# Mutating a nanobody against an isochorismatase-like protein

Target, a eukaryotic isochorismatase-like domain-containing protein: MTSATVQLPRATALLVIDAQSGFNHGSYKGVASSTPECLPNIAKIIAAFRSALLPIIHIHHHSTNPKSVFHPGTNPDGVQVLPEAAPIPTEPVLIKNVNSGFIGTGLEQLLQDQKITTLVVVGLTTSHCVSTTVRMAGNLGWEVYLLRDATAMYPMPAAPGAPEGVKIFDAKTMHEVALTELHEEFATVVKTEEIILAVEDVGK

Starting nanobody: EVQLVESGGGLVQAGGSLRLSCVASGITIRFAALAWYRQPPGNERDWVATISVGQTLYADSVKGRFTVSRDNAKNTLYLQMNSLEPEDTATYYCWDETSNIWGQGTLVTVSS

A model of the two together, with the target as the first chain:
Amino acid sequence: MTSATVQLPRATALLVIDAQSGFNHGSYKGVASSTPECLPNIAKIIAAFRSALLPIIHIHHHSTNPKSVFHPGTNPDGVQVLPEAAPIPTEPVLIKNVNSGFIGTGLEQLLQDQKITTLVVVGLTTSHCVSTTVRMAGNLGWEVYLLRDATAMYPMPAAPGAPEGVKIFDAKTMHEVALTELHEEFATVVKTEEIILAVEDVGK
Amino acid sequence: EVQLVESGGGLVQAGGSLRLSCVASGITIRFAALAWYRQPPGNERDWVATISVGQTLYADSVKGRFTVSRDNAKNTLYLQMNSLEPEDTATYYCWDETSNIWGQGTLVTVSS
């Protein structure tokens, strides 16, 4: 008989990506995401990491595009953290202006300084900042777990030149395709509850 | 309670320099995301610069002239402003992203 239980080393950190109020603003306002349980699960995994005294690193996006809901100069309320992901003073907050949480931030150095080997990743959105950060983390040599029920996507218009009649991809399709592309190549896609169990079992 | 207190504003001639300070209490700035904003007379508040762990971000209008920094031991955020222009005249505010708390502001007037 084979067990598929997730096991995490003590050298594990949580990355919380772009859990910000701008996802309730502008073109996102009133739009259902792929993952209604995303924010509740982010809150749960944060609580689990805090209980286990494992590092939590928050990454926030500040867009350089004045039209973005995440631009500090035109929409400072949009950059505010969502309550489910509110940091505490001992948890670093890193600011990025591109999709990867590694570019132009102190993230790589912070992880190296703490001798982190394994990352658990949650946040928004599955296809953009989450995907880019996970891909880069994998390429940089970290073991990555991506929580499918603690990340989310939104509907997206089809790219130019799509087949006739193909106008928009729904949020769930975008989410599942993004996860599929990441799984086994850059990350291990799992559920929040699997990681909570693994965190409680960290070799203490 | 989070408090942010700005100082260092004043009157300066065009081409001059000025350093603003923002002393924080109730937060530890070492890991915080902090920003400078400015409100020109009769206008809305504009973003100036942001500092986080390992990165600084600047509005295009101030790149190369302004530098944001922090002193973790003094729990203080700084804005070094060089090559000042009359268009830089504004009340300057520091802001803590997480608490959404603003300072009271410090006035900078750049004369031609």

## The site

The site centered on the target's V93–I95 strand and nearby H60 and H62, surrounded by proline-rich loops and helical segments. The nanobody's CDR1 and CDR2 lay along the strand, CDR3 reached the histidines, and framework residues Y37 and W47 met the target loop around P72. Numbering is sequential along each chain and follows no antibody scheme.

All structures and effects here came from computational prediction, and real binding may differ. Each variant was compared with the template, the best design up to that point.

## G54L

G54 in CDR2 only grazed target T105 and G106. With leucine there, predicted binding was essentially unchanged, and the template stayed. L54 rested against G106 and binder Q55 gained contacts, but binder S52 lost its hydrogen bond to target I95. Gains and losses may have cancelled.

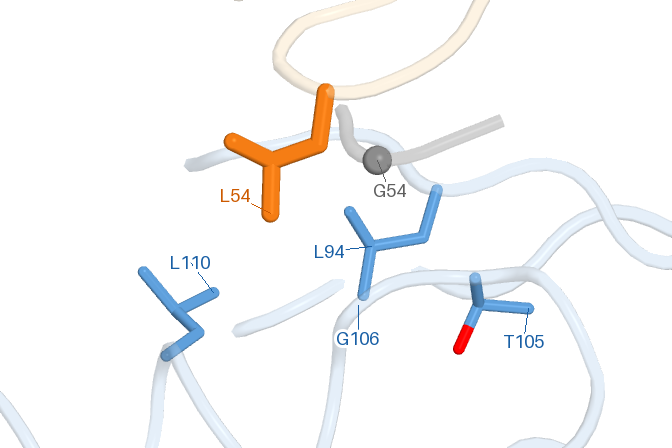
G54L near target T105 and G106, with the old side chain gray, the new one orange and target residues blue. Only one of the repeated predictions is pictured each time, with dashes for its possible hydrogen bonds; the description keeps to bonds found in a majority of the models.

## E97H

E97 in CDR3 formed hydrogen bonds with target H60 and H62. The histidine variant was predicted to bind more weakly and was set aside. H97 kept the bond to H60 and reached target V79 and Q80, but lost H62. A carboxylate, with oxygens able to accept bonds in different directions, probably suited the histidine pair better.

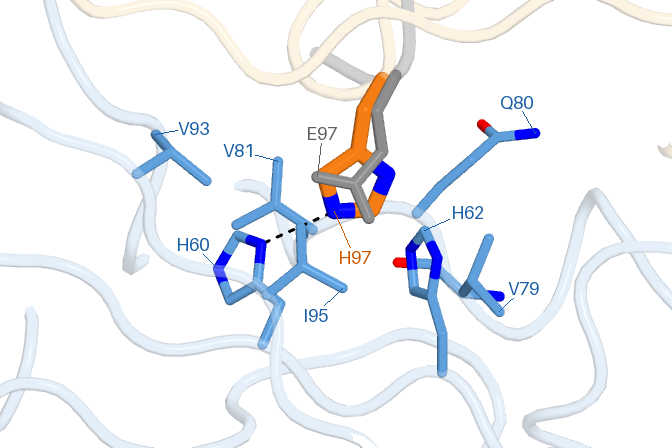
E97H among target H60, H62, V79 and Q80.

## V53S

V53 in CDR2 lay against L94 of the target strand. Serine was predicted to destabilize the complex severely, so valine remained. The variant could not be placed on the target with confidence, leaving no contacts to interpret. The smaller, unbranched side chain may have supported the loop poorly.

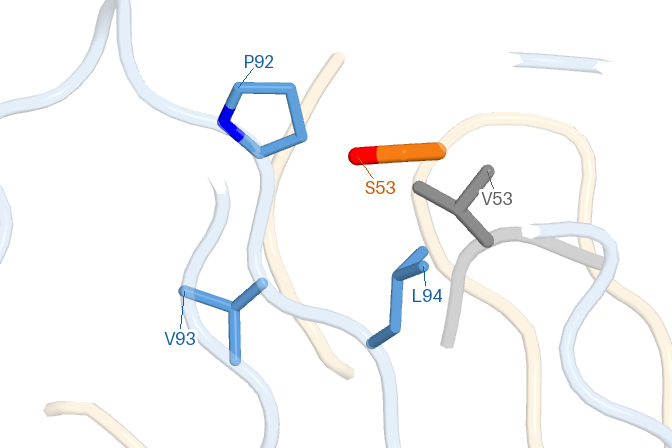
V53S beside target P92, V93 and L94.

## F31L

F31 in CDR1 touched target P92, while its backbone was hydrogen-bonded to that of target V93. The leucine variant was predicted to bind more tightly and became the template. L31 preserved both interactions and added target T90, although some contacts elsewhere dropped away, including the bond from binder Q55 to target G104. A compact aliphatic group apparently fitted this loop better than a flat ring.

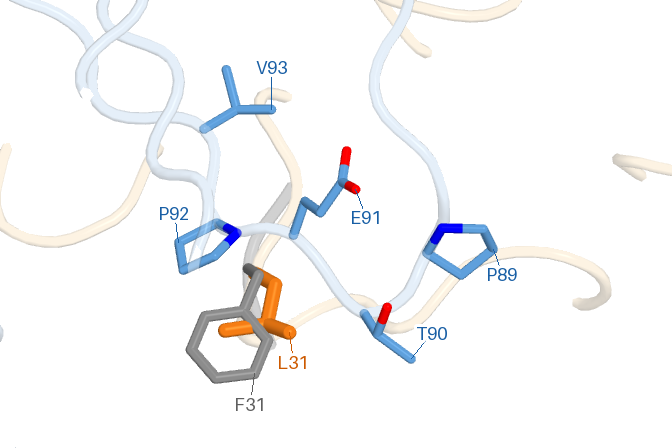
F31L against target T90, P92 and V93.

## S52F

S52 in CDR2 contacted target L94 and I95 and donated or accepted a hydrogen bond at the I95 backbone. The predicted effect of phenylalanine was strongly negative, and the mutation was dropped. No reliable binding arrangement emerged. The ring was probably too bulky so close to the strand, and it lacked serine's hydroxyl.

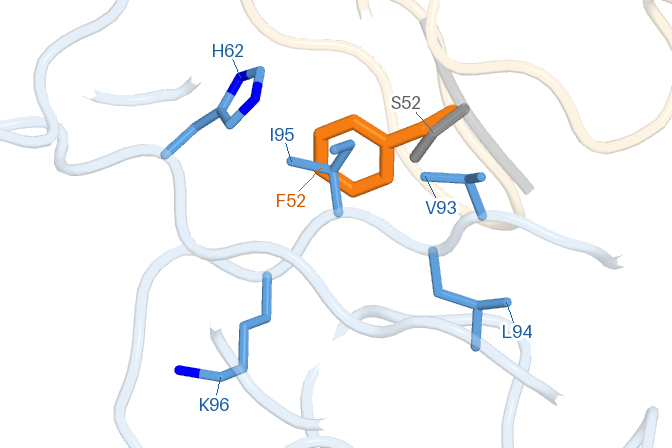
S52F, overlaid on the template's pose, near target V93, L94 and I95.

## T98G

T98 in CDR3 leaned on target P87. The glycine variant was superior by the score and replaced the template. G98 made only glancing contact with target V81 and P87, but binder E97 now lay against target H62, and binder Q55 regained its bond to target G104. Removing the side chain may have let CDR3 settle closer to the histidines.

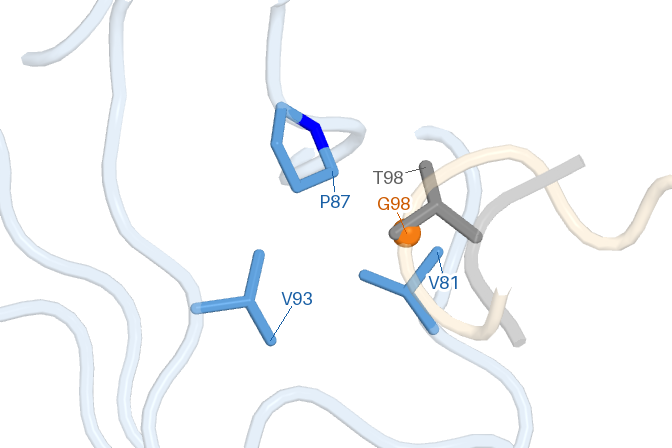
T98G near target V81, P87 and V93.

## T28I

T28 in CDR1 was hydrogen-bonded to the backbone of target P89. Isoleucine was predicted to stabilize the complex and was carried forward with L31 and G98. It gave up the bond and nestled against target P89 and T90. Covering the nonpolar proline ring was probably worth more than a hydrogen bond that water could also supply.

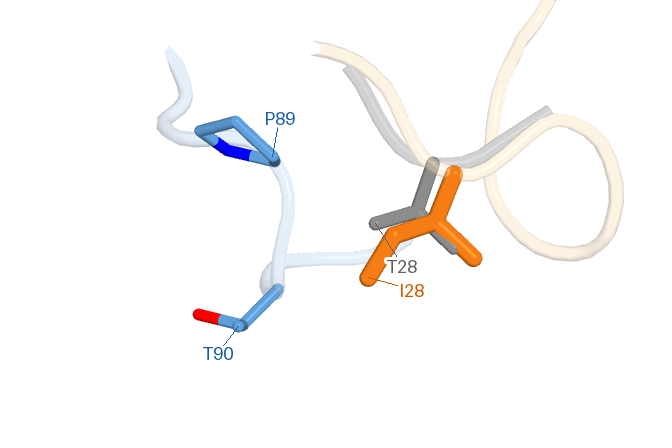
T28I beside target P89 and T90.

## V53T

By this stage, binder V53 touched target L94 and L110 and shared a backbone hydrogen bond with target G106. Threonine made little predicted difference and was not adopted. The backbone bond survived, while the leucine contacts did not. Since threonine has valine's shape and serine does not, size and β-branching may have mattered more than hydrophobicity, though serine was tested in an earlier template.

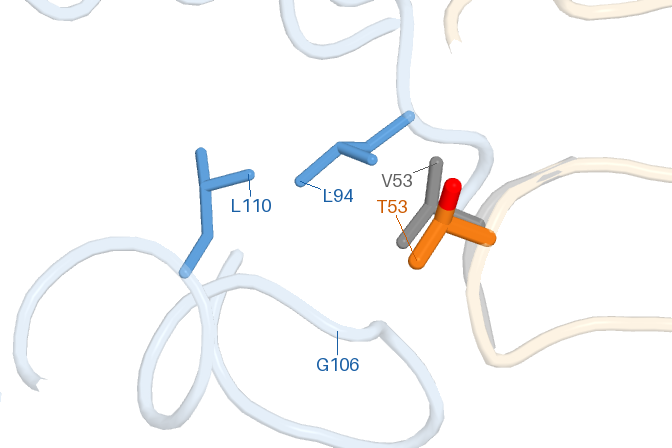
V53T among target L94, G106 and L110.

## L31D

Binder L31 covered target T90 and P92 and bonded through its backbone to target V93. Aspartate was inferior by the score, so leucine stayed. D31 retained the P92 contact and the backbone bond but lost T90, and binder I28 slipped off target P89. Like phenylalanine, it failed to engage T90, and its charge was probably costly beside a proline ring.

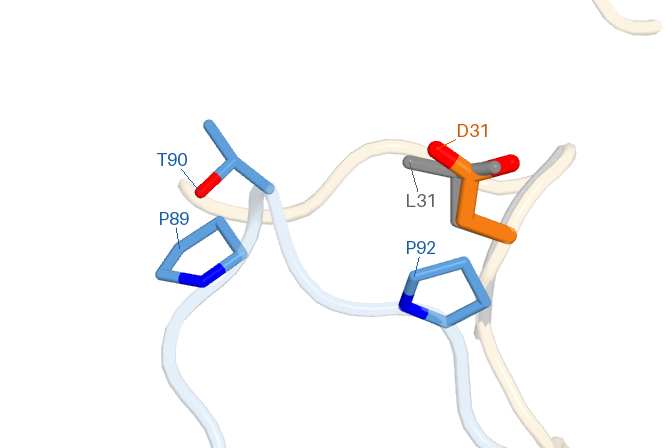
L31D near target P89, T90 and P92.

## G98R

Binder G98 lightly brushed target V81, P87 and V93. With arginine, the nanobody was predicted to bind much more weakly, and glycine was retained. R98 stretched along target P87, I88 and P89, while binder I28, Y37 and V53 lost contact with target P89, P76 and L110, respectively. Together with the threonine result, this suggested that bulk here disturbed the wider fit, even when it added local contacts.

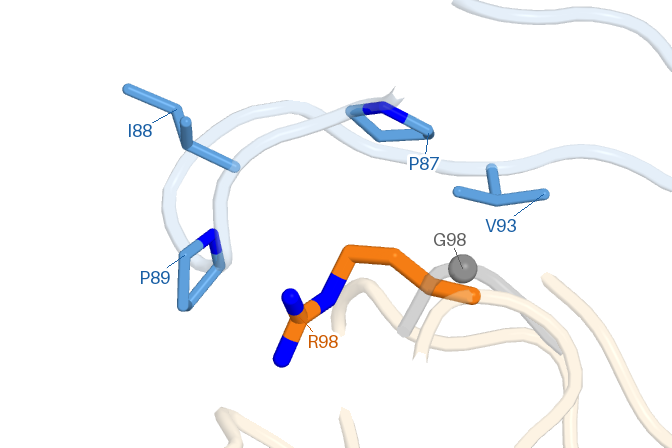
G98R alongside target P87, I88 and P89.

## L57E

L57 in CDR2 sat at the fringe of target I95 and N97. The predicted effect of glutamate was roughly neutral, leaving the template unchanged. E57 formed hydrogen bonds with target H62 and N97, but binder I28 lost target P89, and binder Q55 exchanged its bond to target G104 for one to N97. Those losses and the cost of stripping water from a carboxylate may have offset the gains.

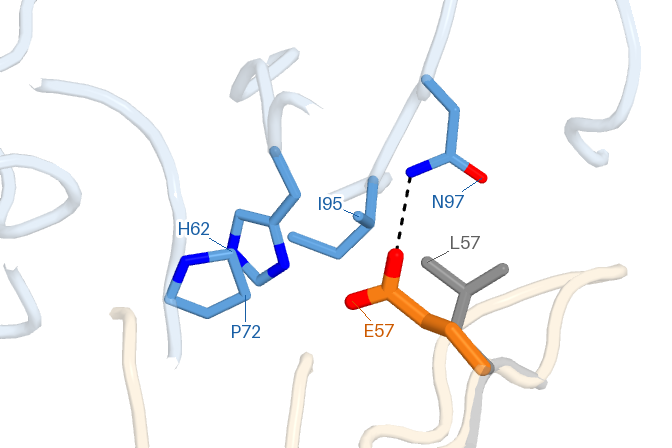
L57E near target H62, I95 and N97.

## R30S

R30 in CDR1 had no persistent contact with the target. The serine variant scored about the same and was not kept. S30 also stayed clear of the target, which probably explains why size and charge mattered so little.

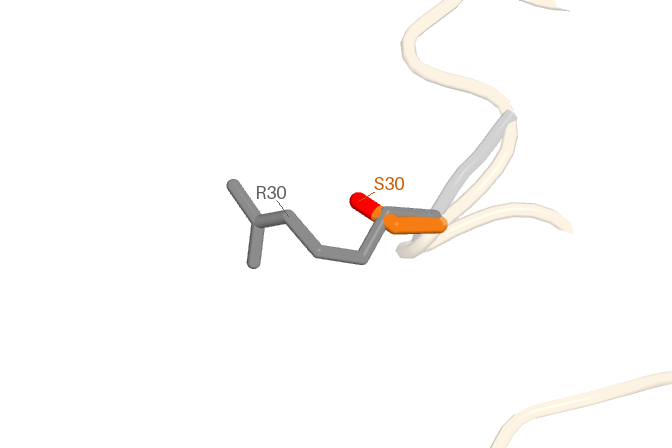
R30S, with no target residue close enough to be drawn.

## S52N

Binder S52 still touched target I95 and bonded to its backbone. Asparagine was predicted to destabilize the complex greatly and was rejected. N52 kept both interactions and added target L94, yet neighboring binder V53 lost target G106 and L110, and binder I28 lost target T90. As with phenylalanine, size was the likely problem: even a modestly larger polar group seemed to displace CDR2.

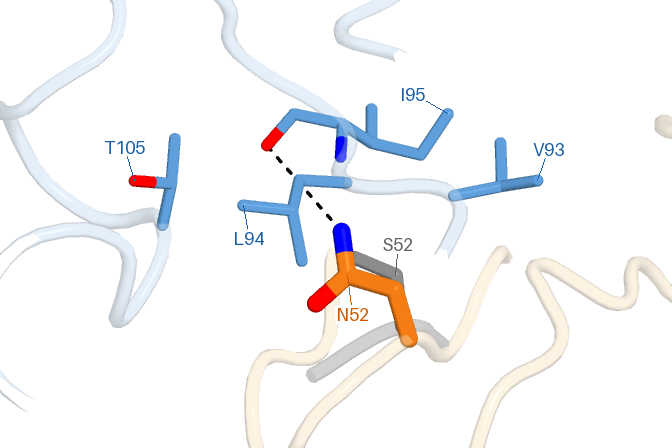
S52N beside target L94, I95 and T105.

## N100F

N100 in CDR3 lay against target Q80 and formed a hydrogen bond with it. The phenylalanine variant was far inferior by the score, so asparagine remained. F100 still touched Q80 but could not make the bond. The glutamine amide probably needed a polar partner, although this loss alone may not explain so large an effect.

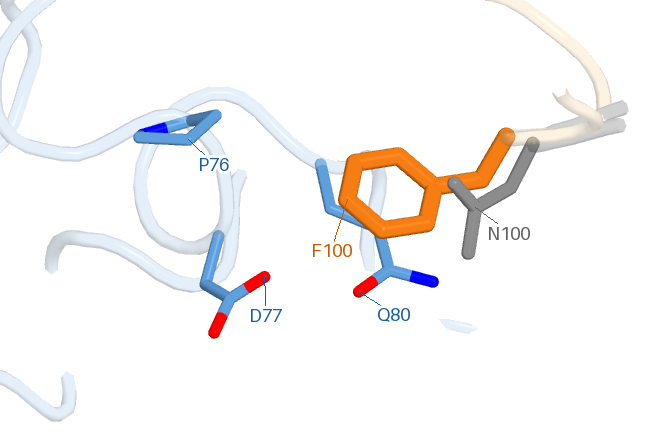
N100F near target P76, D77 and Q80.

## G26V

G26 in CDR1 made only marginal contact with target P89. Valine had a negative predicted effect and was discarded. V26 engaged P89 no better, and distant binder V53 lost target G106 and L110. The local contacts did not explain this; CDR1 may have needed a backbone conformation that glycine adopts more easily.

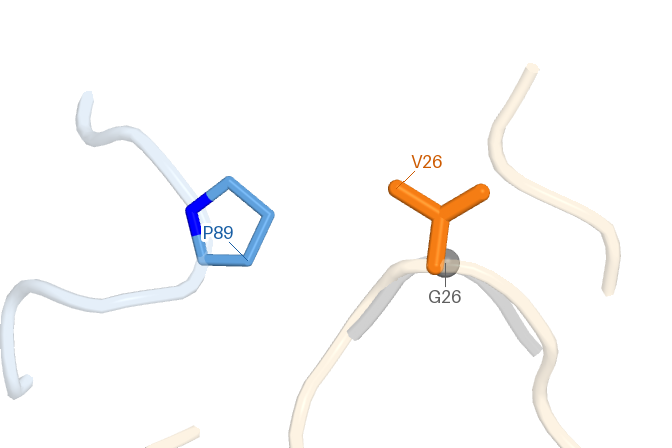
G26V near target P89.

## The resulting design

The best design combined F31L, T98G and T28I. It was predicted to bind far more tightly than the starting nanobody, and its interface was modelled with confidence.

Final nanobody: EVQLVESGGGLVQAGGSLRLSCVASGIIIRLAALAWYRQPPGNERDWVATISVGQTLYADSVKGRFTVSRDNAKNTLYLQMNSLEPEDTATYYCWDEGSNIWGQGTLVTVSS

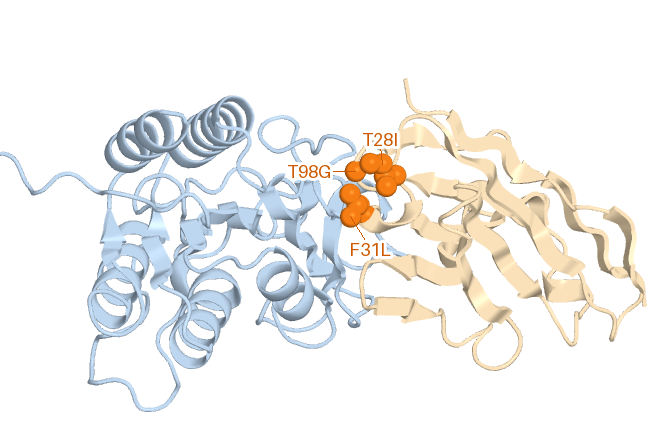
The final complex, with the target pale blue, the binder pale orange and the side chains that differ from the start as orange spheres.

## What the target wants from a binder

The predictions favored aliphatic side chains at binder positions 28 and 31, covering target P89, T90 and P92. Along the target strand, they favored a small serine at binder 52, bonded to the I95 backbone, and a β-branched residue at binder 53. In CDR3, they favored glutamate at 97 for target H60 and H62, glycine at 98, and asparagine at 100 for target Q80.

Binder A33, Y37, W47, Q55 and W95 completed the modelled interface but were never varied. Binder positions 30, 54 and 57 tolerated the substitutions tried, without predicted gain.

The predictions argued against enlarging binder 52 or 98, shrinking 53 to serine, placing aspartate at 31 or valine at 26, and removing the polar partners of target H62 and Q80. Added contacts at a mutated residue brought no predicted benefit in several variants, probably because the rest of the interface paid for them.